# A nanobody against a YbgA family protein

Target, a YbgA family protein from Clostridium thailandense: MIDKAERKRIEEEWAKYKYCIMERSYKFYKEISKSLSHSNISYEQFIGQINQFMSIKTDKSQILNTIYHVWGYFKKIASEEEKKQVLILINKYKNNQCSEREIKTLLYQYALKYNVTYLINSYYFNK

Starting binder, a nanobody (VHH): DVQLQASGGGSVQAGGSLRLSCVASQNISSLNGVGWYRQVPGSQRERVALIAGDETFYAGSVEGRFTISRDNAKNSIYLQMNNLKPEDSAVYYCRAFYRNSYWGQGTQVTVSS

This is the structural model for those sequences.
């Protein structure tokens, strides 16, 4: 059984990794989220799982799925011009006309603009 | 990594002014953003001001009194603080954003009534 402080540490670290894991495997993202709700894994067991899943290669469909999830933070507050800009970049990405990094750079600027602390502190943007 | 050194804190009477400076170890023109945060003991750091791209943003409590600026040639960011109030007393930190974020060491601002 882990104590309250260790559980909080795991939850905070998971928040930083979840979009990194999601773009590698949406299945594993869901499995870890469910596991943390229902089990008392140790911090060491948690980090071991994260390290294992971080070795999985990303692919275009999982990258796009994750982009849409992260974009969801902004859909209700972004301006119409900002929405158009995101949609243009997503379409270019689908057509191999821009990189994932270009989209991540734009989303990070929105996280900074709108002060979305959850995203600002995420490892998702650190490549 | 980005290393940041903040300075310019001190004691001032209410209504006074201070200017904080923060020097970065690398070219700040390449950063995603730069900002100032402050922390009162027992609280989380709160964002005071941010430059991101060509836009600036301020906390409501300081808008109209504080001005963030940068000088790319000197790799420096500044916070001009006017009409200071006792509630502005805090440790002030600069923060740089480059796909991750980096903190400077804090500089104490104390505003006496």

The target site is mostly helical, comprising Arg101, Thr105, Tyr108, Gln109, Leu112, Lys113, Ile120, Asn121 and Phe125, with Asn115, Asn126 and Lys127 in loops. Numbering is sequential along each chain and follows no antibody scheme.

All structures and binding outcomes here are computed, not measured. Each round edits the reference, meaning the best design so far.

## CDR1 and CDR3 at target Tyr108

Round 1 makes Asn32→Val in CDR1 and Phe57→Ile in CDR2, and the takeaway is that predicted binding improves. Asn32 rests against target Tyr108, whereas Val32 also reaches Gln109 and Leu112, a largely nonpolar patch that plausibly suits valine. Position 57 stays against target Lys113. Both edits carry forward.

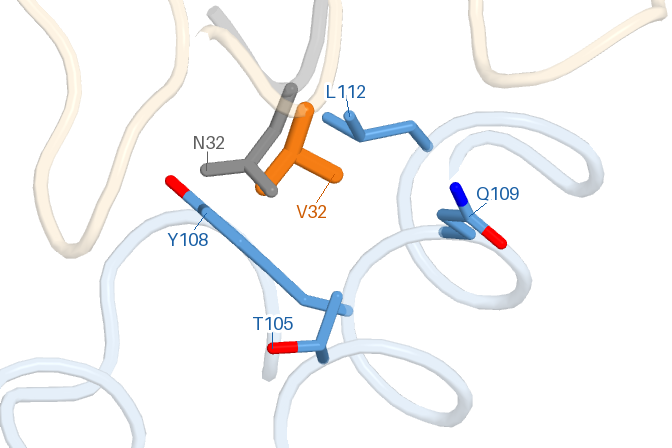
Asn32→Val, with the old side chain gray, the new one orange, and target Thr105, Tyr108, Gln109 and Leu112 blue. The close-ups each come from a single predicted structure, whose polar contacts are dashed; only those that persist from model to model count as bonds in the text.

Carrying Asn100→Gly in CDR3, the round 2 binder forms a stronger predicted interaction than the reference. Asn100 lies against target Asn126, while Gly100 hydrogen-bonds through its backbone to target Tyr108. Glycine's flexibility may permit this bond, although binder Arg99 loses a backbone hydrogen bond to target Asn126. The edit joins the reference.

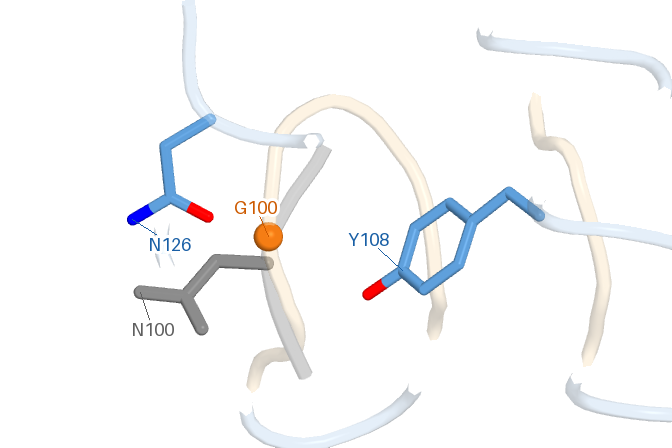
Asn100→Gly beside target Tyr108 and Asn126.

With Val32→Asn in round 3, modelled binding comes out far weaker. The polar amide keeps target Tyr108 but loses Gln109. This lone reversal shows that valine matters, probably as nonpolar cover for the helix, and Val32 stays.

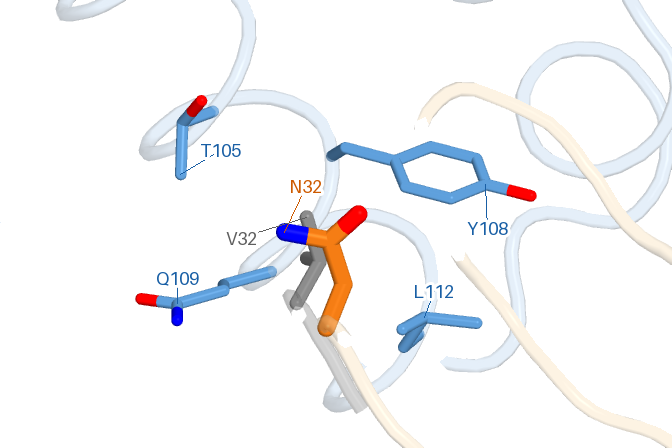
Val32→Asn beside target Tyr108, Gln109 and Leu112.

## The CDR3 loop and its neighbours

Engineered into the reference in round 4, Ile57→Tyr and Arg99→Leu greatly loosen predicted binding. Tyr57 still meets target Lys113. Arg99 lies against target Arg101, despite their like charges, and against Asn126, but leucine only grazes them. Binder Val32 also loses target Tyr108, and neither edit is kept.

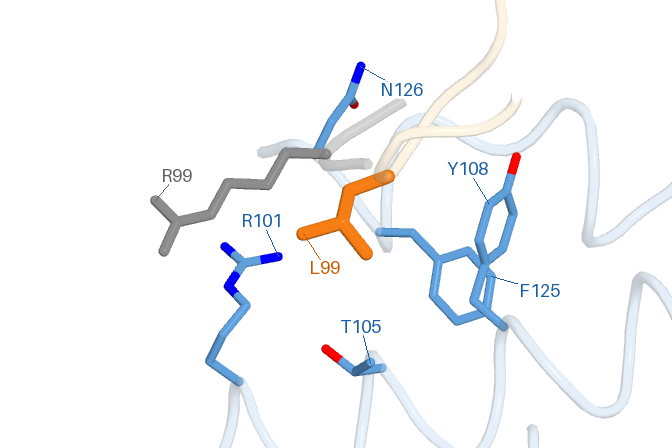
Arg99→Leu among target Arg101, Thr105, Phe125 and Asn126.

Round 5, Val34→Ile and Arg99→Leu versus the reference: weaker predicted binding. Neither residue at CDR1 position 34 steadily touches the target. Leu99 keeps target Arg101 but loses Asn126, so removing the like charge brings no net benefit in this pair, which is dropped.

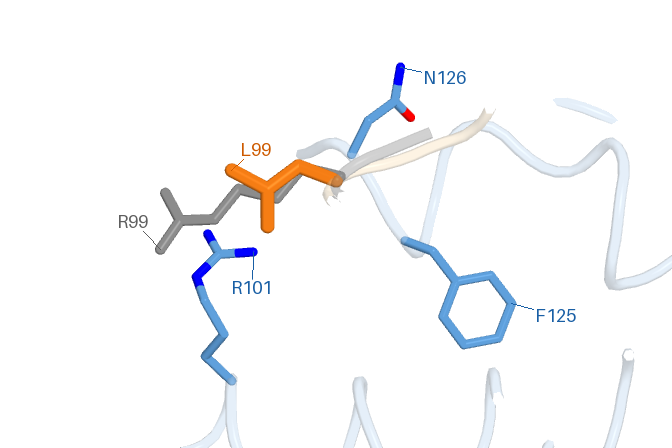
Arg99→Leu beside target Arg101, Phe125 and Asn126.

In round 6, the Tyr98→Gly and Ser101→Ala variant has lower computed affinity than the reference. Both CDR3 positions only brush the target before and after, but binder Gly100 loses its hydrogen bond to target Tyr108. The original residues may support the loop's shape, and they stay.

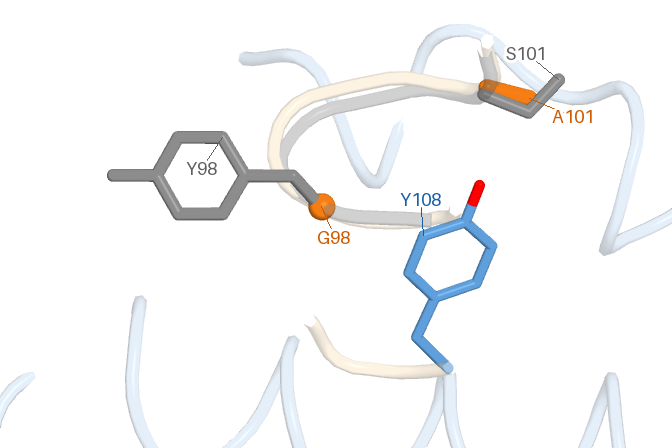
Tyr98→Gly and Ser101→Ala near target Tyr108.

For Gly53→Gln, Ile57→Tyr and Arg99→Ser in round 7, predicted binding holds about steady. Gln53 meets target Gln109, which glycine hardly reaches, and Tyr57 keeps target Lys113. Ser99 trades target Arg101 and Asn126 for Lys127. Gains and losses may cancel, and the reference stands.

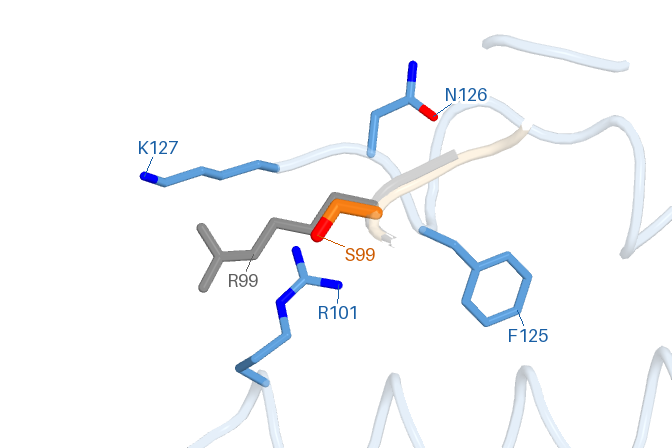
Arg99→Ser with target Arg101, Asn126 and Lys127.

Carrying Val32→Asn, Ile57→Tyr and Tyr98→Leu, the round 8 binder is predicted to bind far more weakly. Asn32 only skims target Tyr108 and Leu112, and Leu98 has no steady contact. Tyr57 stays on target Lys113, but binder Glu55 loses its salt bridge there. Round 3 makes Asn32 a likely contributor, and the set is discarded.

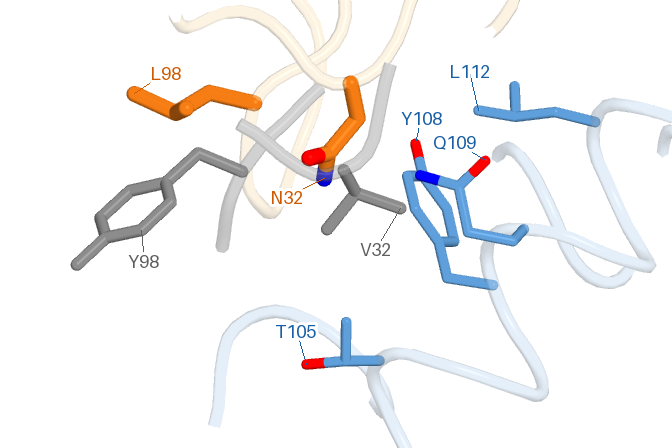
Val32→Asn and Tyr98→Leu near target Tyr108, Gln109 and Leu112.

## Around target Leu112 and Lys113

With Leu50→Ser, Arg95→Tyr and Gly100→Ala in round 9, predicted binding comes out far weaker. In the reference, Leu50 covers target Leu112, Arg95 brushes target Ile120 and Asn121, and Gly100 bonds to target Tyr108. The variant cannot be placed reliably, so its contacts offer no explanation, and it is dropped.

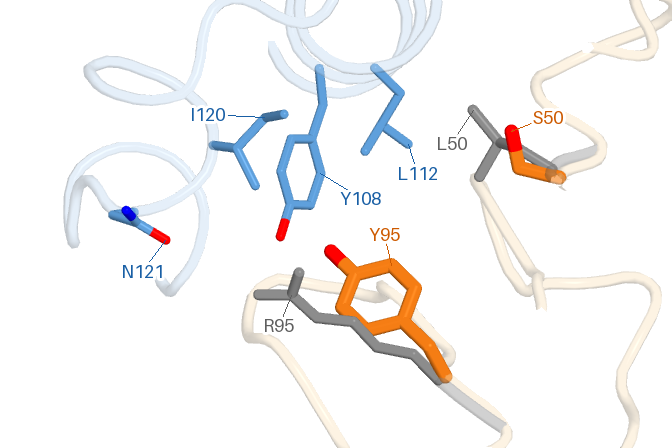
Arg95→Tyr and Leu50→Ser, overlaid on the reference pose, with target Tyr108, Leu112, Ile120 and Asn121.

Introduced in round 10, Gly33→Thr, Glu55→Tyr and Gly100→Lys sharply loosen modelled binding. They replace a glycine grazing target Leu112, the acid paired with target Lys113 and the glycine bonded to target Tyr108. Crowding is possible, but no dependable structure emerges to show it. The reference stays.

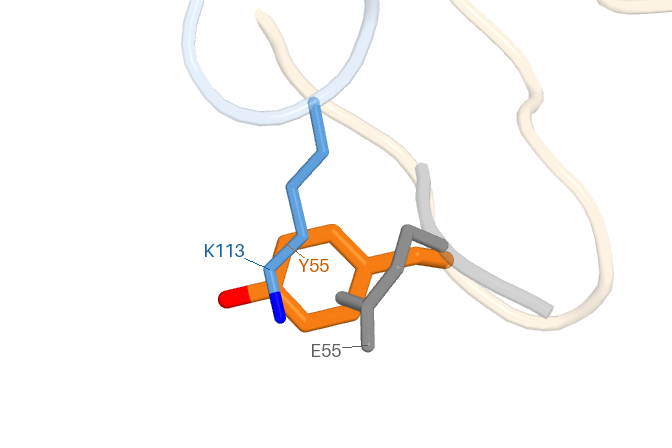
Glu55→Tyr, overlaid on the reference pose, beside target Lys113.

Round 11, Ala52→Leu versus the reference: about equivalent in predicted binding. Alanine at this CDR2 position touches target Leu112, while leucine spans Gln109, Leu112 and Lys113. Binder Glu55 loses its salt bridge to that lysine, perhaps offsetting the wider coverage. The edit is not adopted in this round.

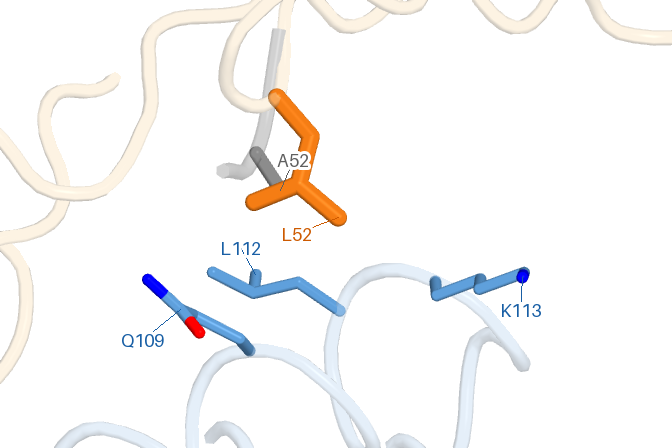
Ala52→Leu beside target Gln109, Leu112 and Lys113.

In round 12, the Leu50→Tyr and Gly100→Thr variant has much lower expected affinity. Larger residues may disturb Leu50's fit on target Leu112 or Gly100's bond to target Tyr108, but the binder's placement is too uncertain to tell. Both edits are dropped.

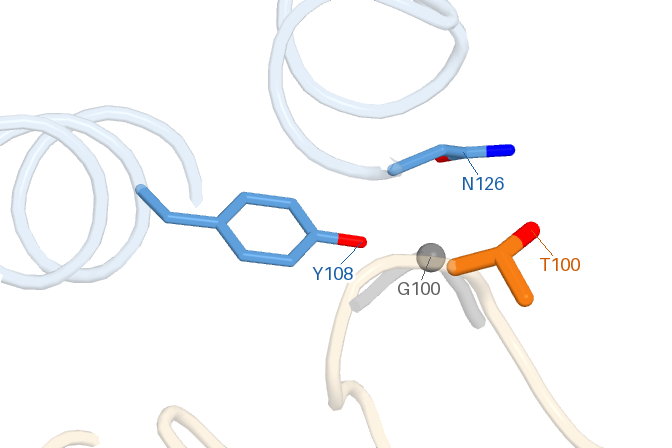
Gly100→Thr, overlaid on the reference pose, near target Tyr108 and Asn126.

The takeaway for Leu50→Arg, Gly53→Leu and Arg99→Asn in round 13 is that predicted binding deteriorates greatly. Arg50 keeps target Leu112 and hydrogen-bonds to Asn115, and Leu53 reaches target Lys113. However, Asn99 only skims arginine's former partners, binder Val32 leaves target Tyr108, and framework Arg47 loses its bond to the backbone of target Leu112. The new contacts apparently fail to compensate, and nothing is kept.

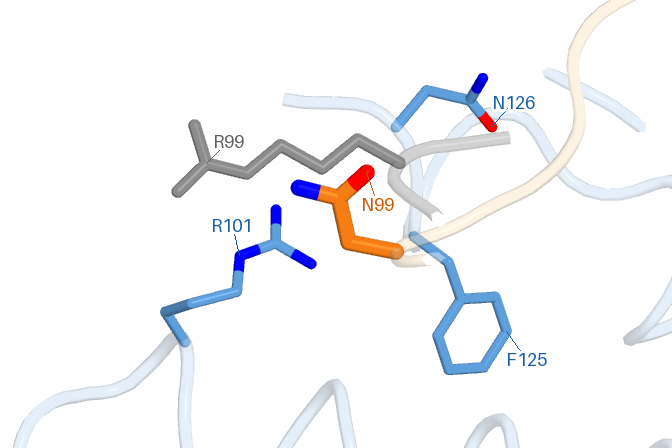
Arg99→Asn beside target Arg101, Phe125 and Asn126.

## Along the target helix from Tyr108 to Lys113

Carrying Tyr98→Pro, Gly100→Thr and Ser101→Gly, the round 14 binder forms a weaker modelled interaction. Pro98 settles against target Tyr108, but Thr100 lacks the backbone bond, and Gly101 makes no steady contact. Binder Arg99 also leaves target Arg101 and Asn126, suggesting a reshaped loop. The reference is unchanged.

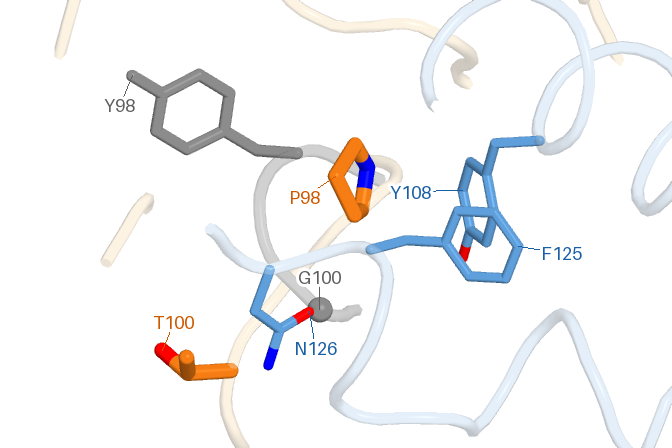
Tyr98→Pro and Gly100→Thr near target Tyr108, Phe125 and Asn126, with the old binder overlaid on the new pose.

With Val32→Ser, Ile57→Asp and Arg95→Thr in round 15, computed binding comes out far weaker. Polar groups replace nonpolar ones that lie against target Tyr108, Gln109 and Lys113, and position 95 shortens near target Asn121. Without a trustworthy pose the cause remains open, and the edits are set aside.

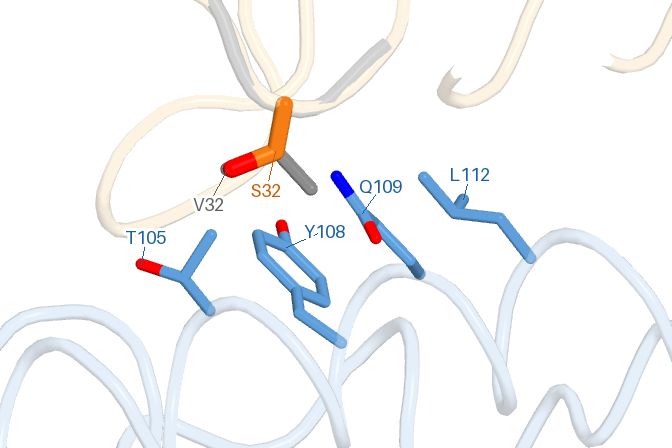
Val32→Ser, overlaid on the reference pose, near target Tyr108, Gln109 and Leu112.

Built into the reference in round 16, Glu55→Tyr, Phe97→Leu and Gly100→Leu severely loosen predicted binding. They remove the charge partner of target Lys113, the ring covering target Tyr108 and Leu112, and the flexible glycine. Any of these could matter, but the new geometry is unreliable. None carries forward.

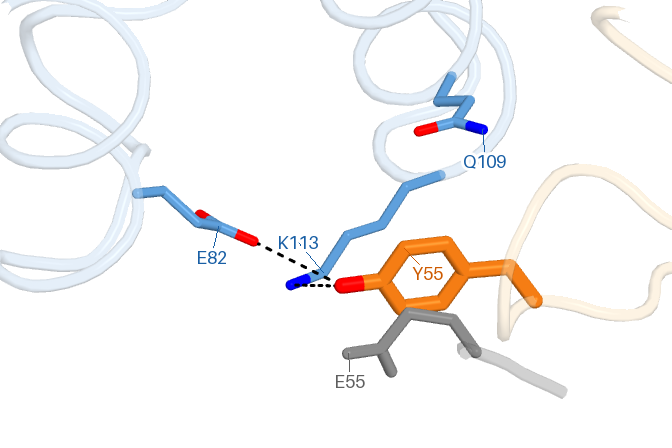
Glu55→Tyr with target Glu82, Gln109 and Lys113.

Round 17, Glu55→Lys, Ile57→Pro and Phe97→Tyr versus the reference: far weaker predicted binding. The binder sits differently, with positions 55 and 57 off target Lys113, and Tyr97 keeping target Tyr108 but losing Leu112. Charge reversal or proline's rigid backbone could contribute. The variant is dropped.

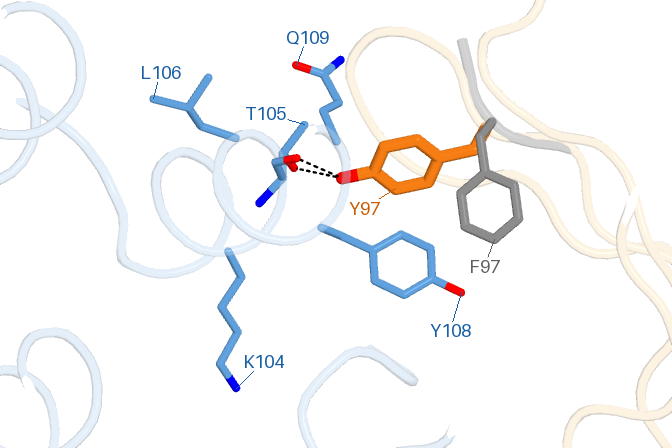
Phe97→Tyr near target Thr105, Tyr108 and Gln109, with the old binder overlaid on the new pose.

In round 18, the Val32→Ile, Ala52→Leu and Ile57→Tyr variant has higher predicted affinity and becomes the reference. Ile32 touches target Thr105, Tyr108, Gln109 and Leu112, more widely but more lightly than valine. Leu52 spans target Gln109, Leu112 and Lys113, and Tyr57 stays on that lysine, while binder Glu55 loses its salt bridge. Leu52 alone is about neutral, so the gain seems to need at least one companion edit, though the contacts do not reveal which.

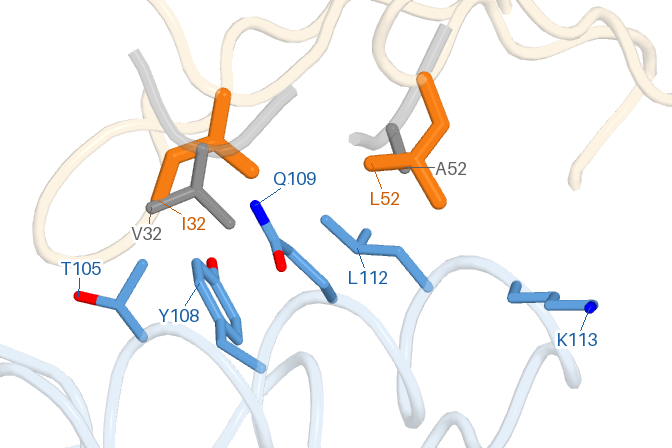
Val32→Ile and Ala52→Leu along target Thr105, Tyr108, Gln109, Leu112 and Lys113.

## The whole interface

The round 18 design is the best overall, with far better predicted binding than the start and a confidently modelled interface. Its net edits are Asn32→Ile, Ala52→Leu, Phe57→Tyr and Asn100→Gly.

Final sequence: DVQLQASGGGSVQAGGSLRLSCVASQNISSLIGVGWYRQVPGSQRERVALILGDETYYAGSVEGRFTISRDNAKNSIYLQMNNLKPEDSAVYYCRAFYRGSYWGQGTQVTVSS

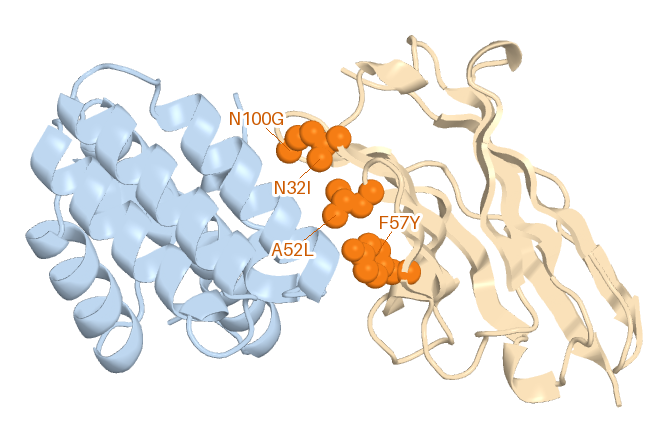
The final complex, with the target pale blue, the binder pale orange and side chains that differ from the start as orange spheres.

The predictions favor nonpolar cover along the target helix from Tyr108 to Lys113. The binder supplies it with valine or isoleucine at 32, Leu50 and Phe97, joined in the best combination by Leu52 and Tyr57. That combination does without the Glu55 salt bridge.

They also favor glycine at 100, whose backbone bonds to target Tyr108. Binder Arg47 and Arg95 add hydrogen bonds to the target's Leu112 backbone and Asn121, respectively. Binder Arg99 is tolerated beside target Arg101 despite the shared charge.

The clearest edit to avoid is asparagine at 32. Every variant that replaces Leu50, Glu55, Arg95, Phe97, Tyr98 or Gly100 is also predicted to bind more weakly, though those edits always come in groups and their individual costs are unknown.